A binder at this site on a restriction endonuclease from Chromatium okenii must satisfy the backbone hydrogen bonds of an exposed strand, cover the nonpolar side chains around it, and accommodate polar and charged groups on the flanking helices. The binder here is a nanobody, numbered sequentially along its chain. All structures, and all verdicts on whether binding rises, falls or holds, are computed rather than measured.

Target sequence: MSPIQYEQYCAKILNHTGWRARTTVASGDQGADVFAEKNGIIVVIQCKLYYSANVGNKAVQEVYAAKGFYNAHKAFVVSNASYTNSACQLASKLGVFLIHHDDLNRLDSLLVSSAS

Starting nanobody: QVQLVESGGGSVQAGGSLRLSCAASGTISNILTMGWFRQAPGKEREGVAALYTSDGSTYYADSVKGRFTVSLDNAKNTVYLQMNSLKPEDTALYYCAAVNVLARRPPRPSEYVYWGQGTQVTVSA

In silico complex, binder last:
Amino acid sequence: MSPIQYEQYCAKILNHTGWRARTTVASGDQGADVFAEKNGIIVVIQCKLYYSANVGNKAVQEVYAAKGFYNAHKAFVVSNASYTNSACQLASKLGVFLIHHDDLNRLDSLLVSSAS
Amino acid sequence: QVQLVESGGGSVQAGGSLRLSCAASGTISNILTMGWFRQAPGKEREGVAALYTSDGSTYYADSVKGRFTVSLDNAKNTVYLQMNSLKPEDTALYYCAAVNVLARRPPRPSEYVYWGQGTQVTVSA
Repeated sequence: MSPIQYEQYCAKILNHTGWRARTTVASGDQGADVFAEKNGIIVVIQCKLYYSANVGNKAVQEVYAAKGFYNAHKAFVVSNASYTNSACQLASKLGVFLIHHDDLNRLDSLLVSSAS
Repeated sequence: QVQLVESGGGSVQAGGSLRLSCAASGTISNILTMGWFRQAPGKEREGVAALYTSDGSTYYADSVKGRFTVSLDNAKNTVYLQMNSLKPEDTALYYCAAVNVLARRPPRPSEYVYWGQGTQVTVSA
């Protein structure tokens, strides 16, 4: 699977679960590979398909910038791979979520605060 | 900023049980995984159990499977570790940890960002 096919796969999962999702390849890259909206909530996503490496903090930096550019409510990095310690530390500081592509089918549940 | 406070440690004889608690506070809505780790004197910190807050999925180290159970009380933002059939080799300082990573495997210790100060568990022969 190519990086572009992976981005389309991630967008397809979101569309199947009620998001209006698109890849950003045709519109120019401002740090996100997928833009998605559902019920007025905007999310931006950086997709990383790695076979032999961990996702570094650069992906976190990029999607955080995209969050600002698109005025998104939340930002995600989505990958098949593990994340480096530095990526985890930066994401926690910036409020960026680091997930696996299989978790995209329940993205809205990750955004809901617990009813307390 | 997430604060984690462990409690429930203590001394018990082999075969006994303890329940550890980890209360989370602060910006906890960003936490996707909570885990329990332990470190015995002279050994490296090792993963014991993990729980994904989104769906309650759990993972256990082979050395504790069938004896330890991790659970979450969302209303109290508290993760529990029920430890049964305790053995002397379970003696360690137990840590609660949290991170905003959700992978299809338990995160490694280096992936966890927030840590408690630990609670001692001592199991006598």

In the starting model, CDR3 residues N100 and L102 pair their backbones with target L98. Binder R104 forms salt bridges with target D102 and D103, CDR1 covers target F97, and CDR2 reaches target R106 and L110. Each mutant is made from the running best, initially this design, and compared with it.

The first mutant changes N to D at position 30 and L to K at position 32, and predicted binding is weaker. Both original CDR1 residues lie against target F97, with N30 also meeting target G95. The mutant cannot be placed reliably. Charges may suit this nonpolar patch poorly, but neither substitution is tested alone.

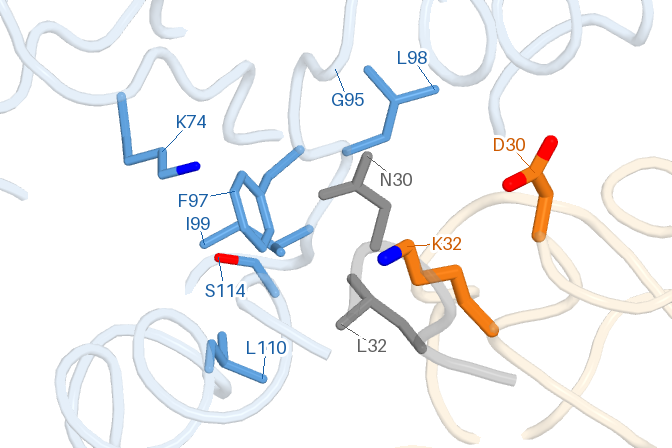
Binder substitutions N to D at position 30 and L to K at position 32 near target G95 and F97, with old side chains gray, new ones orange and target residues blue. Throughout, dashed lines are the polar contacts of just the one model drawn; the description keeps to bonds found in a majority of the models.

Changing S to G at position 54 leaves predicted binding about the same. The serine's contact with target L110 gives way to a backbone hydrogen bond with target S113, which may compensate. Serine is retained.

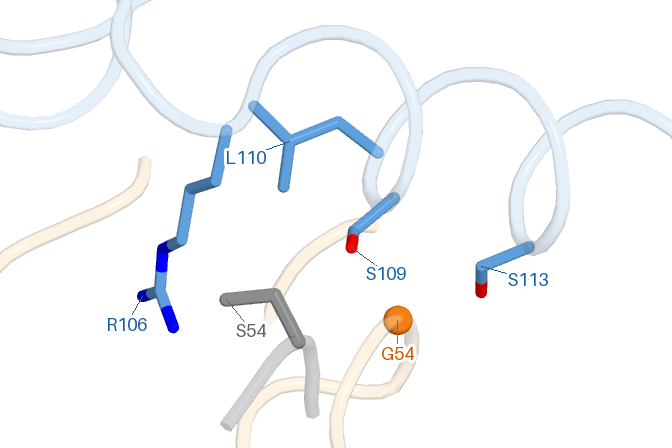
S to G at binder position 54, beside target L110 and S113.

S to G at position 29 is neutral in the calculation and is not kept. This CDR1 serine has no steady partner to lose, and glycine only grazes target S113 and S114.

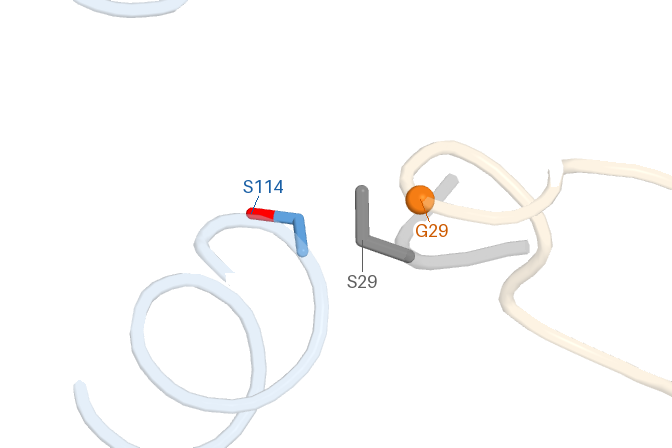
S to G at binder position 29, near target S114.

E to Y at position 111 is disfavored by the calculation. The CDR3 glutamate rests against target C88, and with tyrosine no dependable complex emerges. The ring may be too bulky for the space beside this helix.

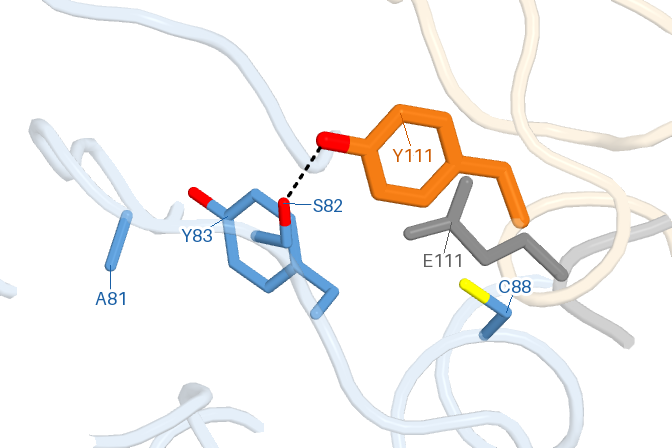
E to Y at binder position 111, with target S82, Y83 and C88.

Combining L to E at position 102, R to K at position 105 and V to T at position 113 weakens predicted binding. Binder L102 ordinarily nestles among target I99, D103 and L110, while R105 bonds to target S82 and V113 covers target C88, Q89 and S92. The new contacts are uncertain. Glutamate beside nonpolar residues and an aspartate is a plausible liability, though its effect is not isolated.

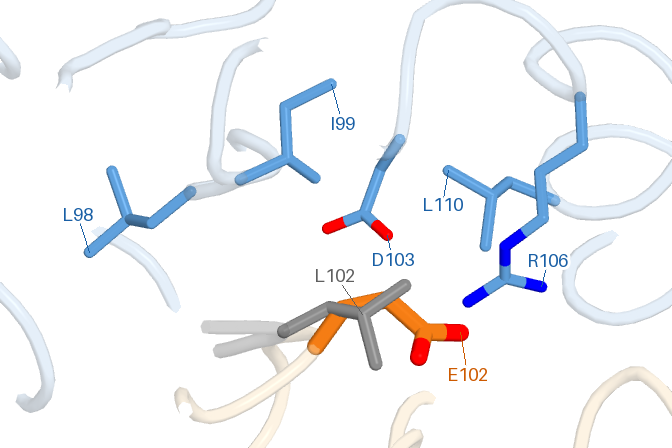
L to E at binder position 102, among target I99, D103 and L110.

With D to N at position 55, predicted binding is essentially unchanged. A salt bridge to target R106 becomes a faint contact, suggesting that this charge pair contributes little overall. The running best keeps aspartate.

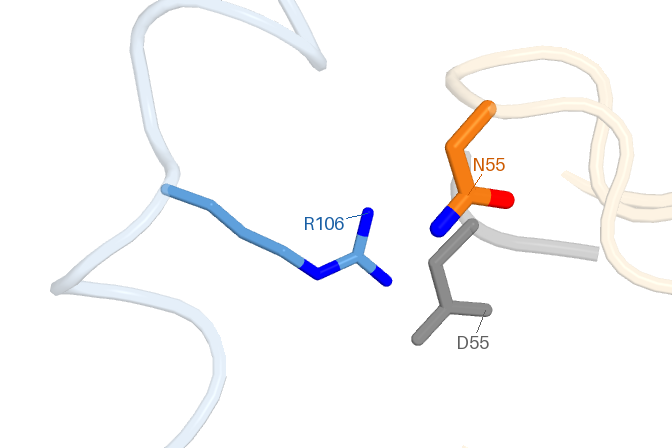
D to N at binder position 55, opposite target R106.

The calculation disfavors N to D at position 30 paired with N to R at position 100. Binder N100 hydrogen-bonds to target S92 and the backbone of target A91 and V96, an arrangement that a long arginine probably cannot reproduce. However, the mutant's placement is unresolved, and the new charge near target F97 may also matter.

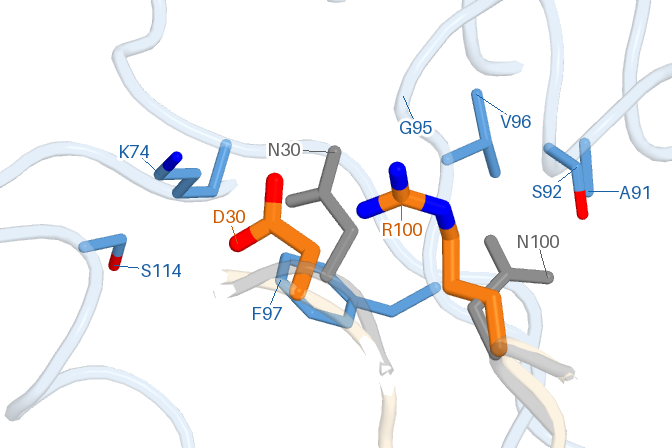
N to D at binder position 30 and N to R at position 100, near target A91, S92, V96 and F97.

Substituting Y to V at position 114 makes little difference to predicted binding and is not carried forward. Tyrosine leans on target S92, which valine scarcely reaches. A new backbone hydrogen bond from binder S110 to target N85 may offset the loss.

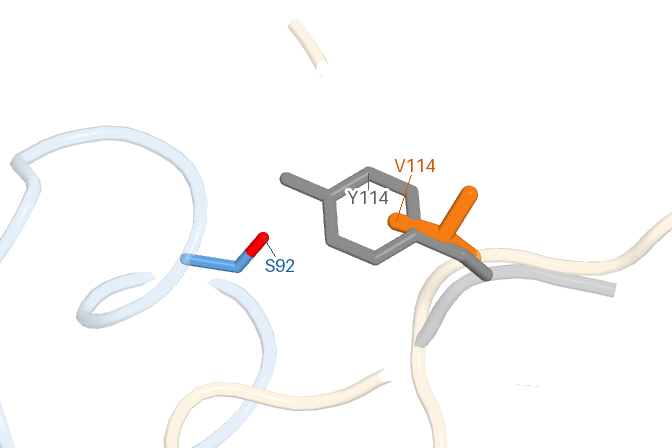
Y to V at binder position 114, beside target S92.

Predicted binding is weaker for R to N at position 105 with V to A at position 113. Both substitutions shorten side chains that touch the target, the first at S82 and the second at C88, Q89 and S92. With no trustworthy model of the complex, the cause remains open.

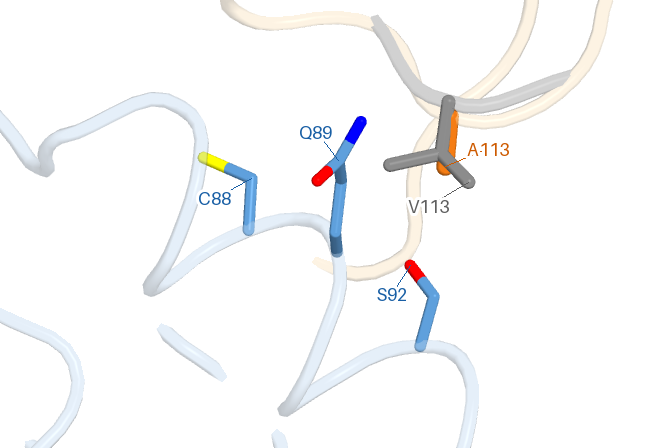
V to A at binder position 113, overlaid on the earlier design's pose near target C88, Q89 and S92.

A mutant carrying N to P at position 100 and E to D at position 111 is disfavored by the calculation. Its binding geometry is uncertain. Proline lacks asparagine's side-chain amide and backbone NH, so it could disrupt bonding along the target strand, while the shorter aspartate could loosen contact with target C88.

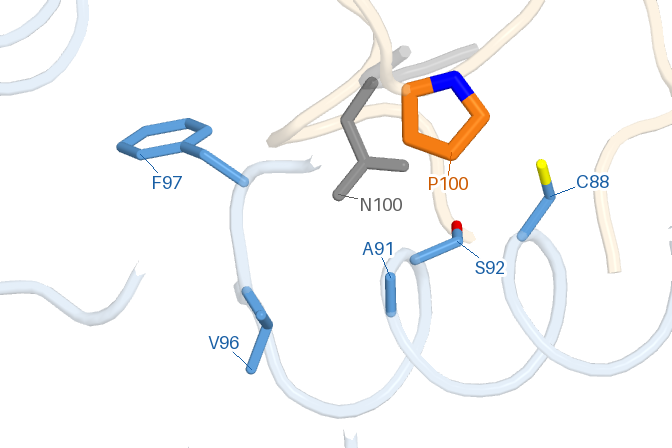
N to P at binder position 100, near target A91, S92 and V96.

With V to T at position 99, predicted binding is much stronger, and this mutant becomes the running best. Valine only brushes target C88 and S92, and threonine has no steady target contact. Hydrogen bonds appear elsewhere, from the binder S110 backbone to target N85 and from binder Y114 to target S92. The similarly sized but more polar residue may help arrange CDR3, although its own contacts do not explain the gain.

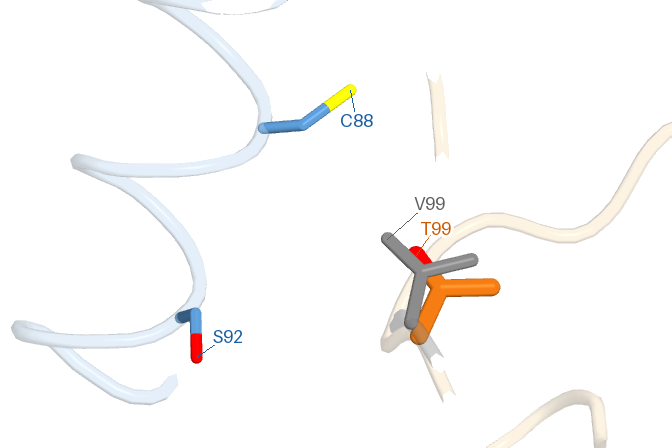
V to T at binder position 99, near target C88 and S92.

Y to G at position 114 makes predicted binding much weaker. The hydrogen bond and packing with target S92 disappear, and binder R105, E111 and V113 also lose contacts. Since valine was tolerated in the earlier background, glycine's flexibility or the loss of the newly formed bond may be responsible.

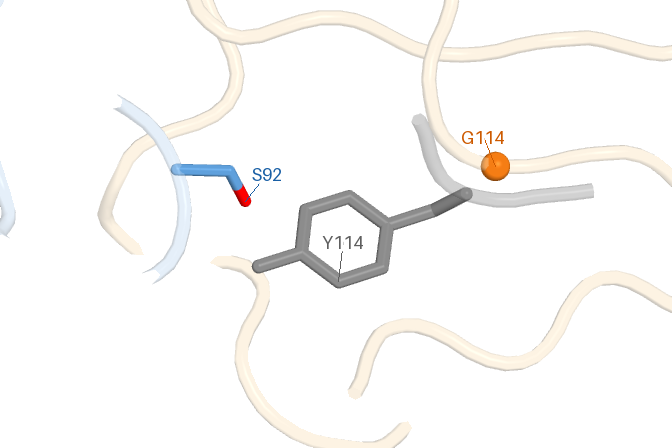
Y to G at binder position 114, beside target S92.

Together, I to F at position 31 and V to A at position 113 are favored by the calculation, and both are kept. Phenylalanine lightly touches target S92, whereas isoleucine had no steady partner. Alanine retains only valine's contact with target Q89. The backbones of binder N100 and Y112 gain hydrogen bonds to target S92 and Q89, respectively, while bonds to target S82 are lost. A smaller side chain may let the loop approach the helix, but the credit cannot be divided, and alanine also appeared in a disfavored pair.

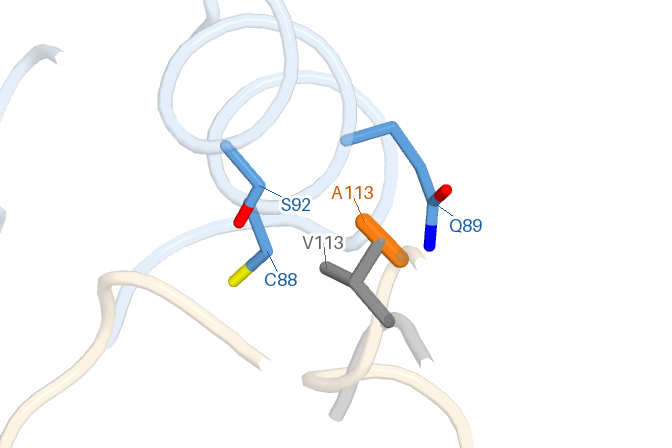
V to A at binder position 113, facing target C88, Q89 and S92.

The calculation strongly disfavors T to A at position 99, S to N at position 110 and A to V at position 113 in combination. In the running best, binder T99 now hydrogen-bonds to target S92, which alanine's side chain cannot do. Position 110 still meets target N85, and valine regains target S92, but hydrogen bonds from binder N100 to target V96 and binder Y112 to target Q89 vanish. The loop appears to sit less well as a whole.

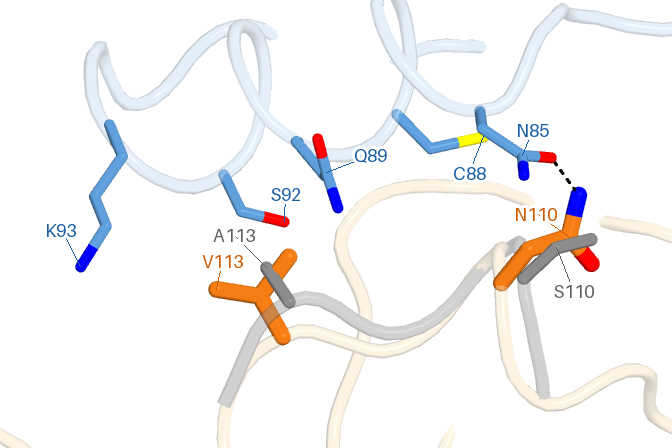
S to N at binder position 110 and A to V at position 113, along target N85, Q89 and S92.

Changing N to L at position 100, Y to M at position 112 and Y to D at position 114 gives weaker predicted binding. Leucine preserves backbone pairing with target L98 but loses the hydrogen bonds to target A91 and V96, a likely cost. The backbone bond at position 112 moves from target Q89 to N85, and aspartate bonds to target S92 without tyrosine's packing against S92 and K93. Any of these may contribute.

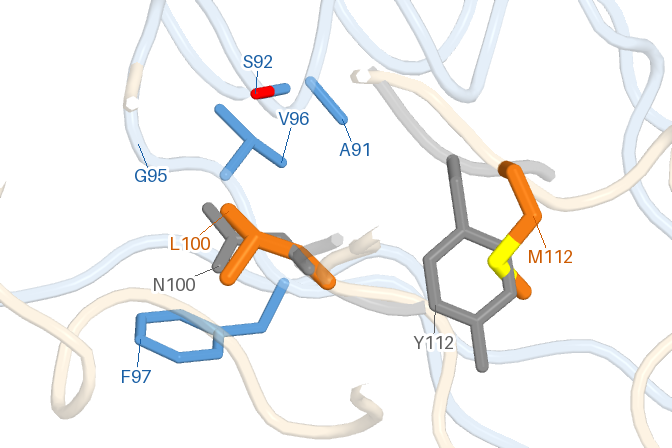
N to L at binder position 100 and Y to M at position 112, with target A91, S92, V96 and F97.

Predicted binding is stronger with D to Y at position 55, R to P at position 105 and Y to R at position 114, and all three enter the running best. Binder Y55 trades a salt bridge for packing across target R106, S109 and L110, a plausible benefit given that the charge seemed dispensable. Proline gives up only a marginal contact with target S82. Arginine hydrogen-bonds to target Q89, replacing tyrosine's contacts with target S92 and K93. The individual contributions are unresolved.

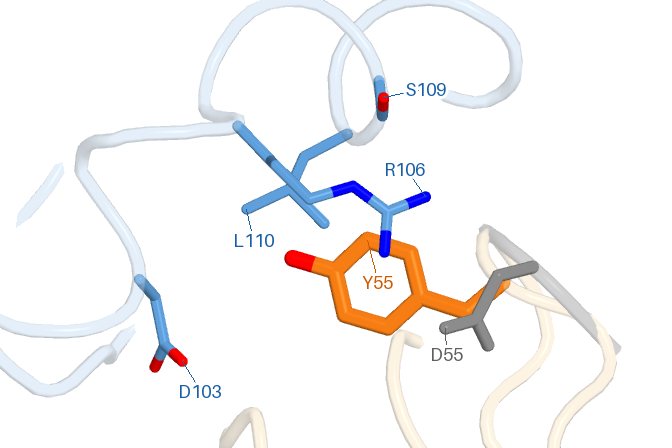
D to Y at binder position 55, beside target R106, S109 and L110.

S to H at position 110 with E to D at position 111 is disfavored by the calculation. Histidine keeps the backbone bond to target N85, and aspartate still skims target Y83 and C88, losing only a faint touch with S82. These small differences do not readily explain the result.

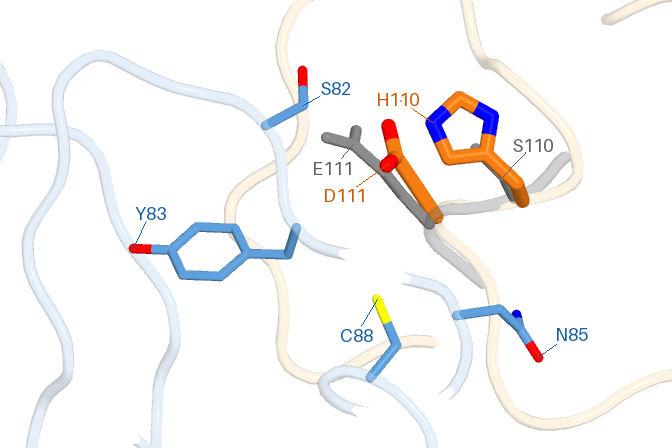
S to H at binder position 110 and E to D at position 111, near target S82, Y83, N85 and C88.

For E to H at position 111, Y to H at position 112 and R to Q at position 114, predicted binding is much weaker. In the running best, these residues respectively graze the target near C88, bond through the backbone to target N85 and bond to target Q89. The mutant has no reliable placement, so disruption along this helix is only an inference.

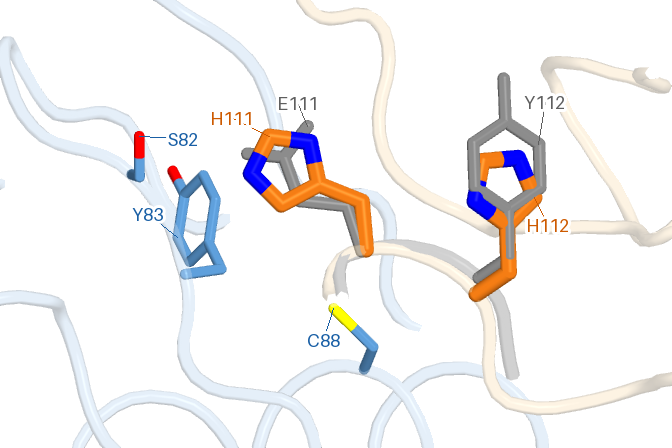
E to H at binder position 111 and Y to H at position 112, overlaid on the earlier design's pose near target S82, Y83 and C88.

The overall best design carries F31, Y55, T99, P105, A113 and R114. Its interface is modelled with confidence, and its predicted binding is much stronger than that of the start.

Final nanobody: QVQLVESGGGSVQAGGSLRLSCAASGTISNFLTMGWFRQAPGKEREGVAALYTSYGSTYYADSVKGRFTVSLDNAKNTVYLQMNSLKPEDTALYYCAATNVLARPPPRPSEYARWGQGTQVTVSA

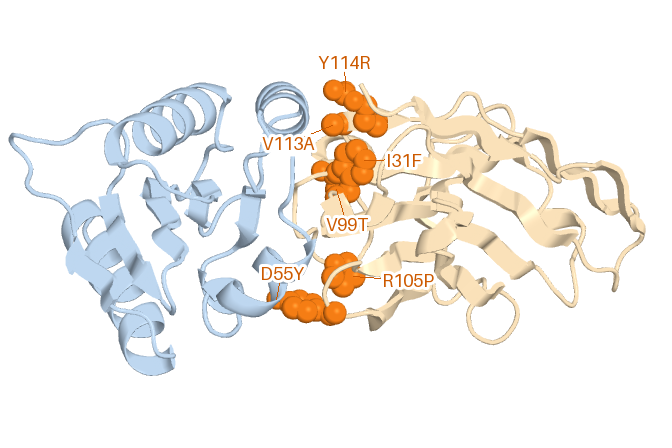
The final complex, with the target pale blue, the binder pale orange and side chains that differ from the start as orange spheres.

The predictions favor a CDR3 that pairs with the target strand at L98, with a compact amide at binder position 100, nonpolar side chains at 101 and 102, and arginine at 104 facing target D102 and D103. Threonine at binder position 99 is the one gain traced to a single substitution. Along the target helix bearing N85 and Q89, the favored design makes backbone hydrogen bonds from positions 110, 112 and 113, with a small residue at 113 and a hydrogen-bonding side chain at 114. Binder L32 covers target F97, and an aromatic residue at 55 covers target R106 through L110, although the choices at 55, 113 and 114 are supported only in combination. The calculations argue against tyrosine at binder position 111 and glycine at 114 and, less directly, against charges at 30, 32 or 102 and other replacements of N100 or E111.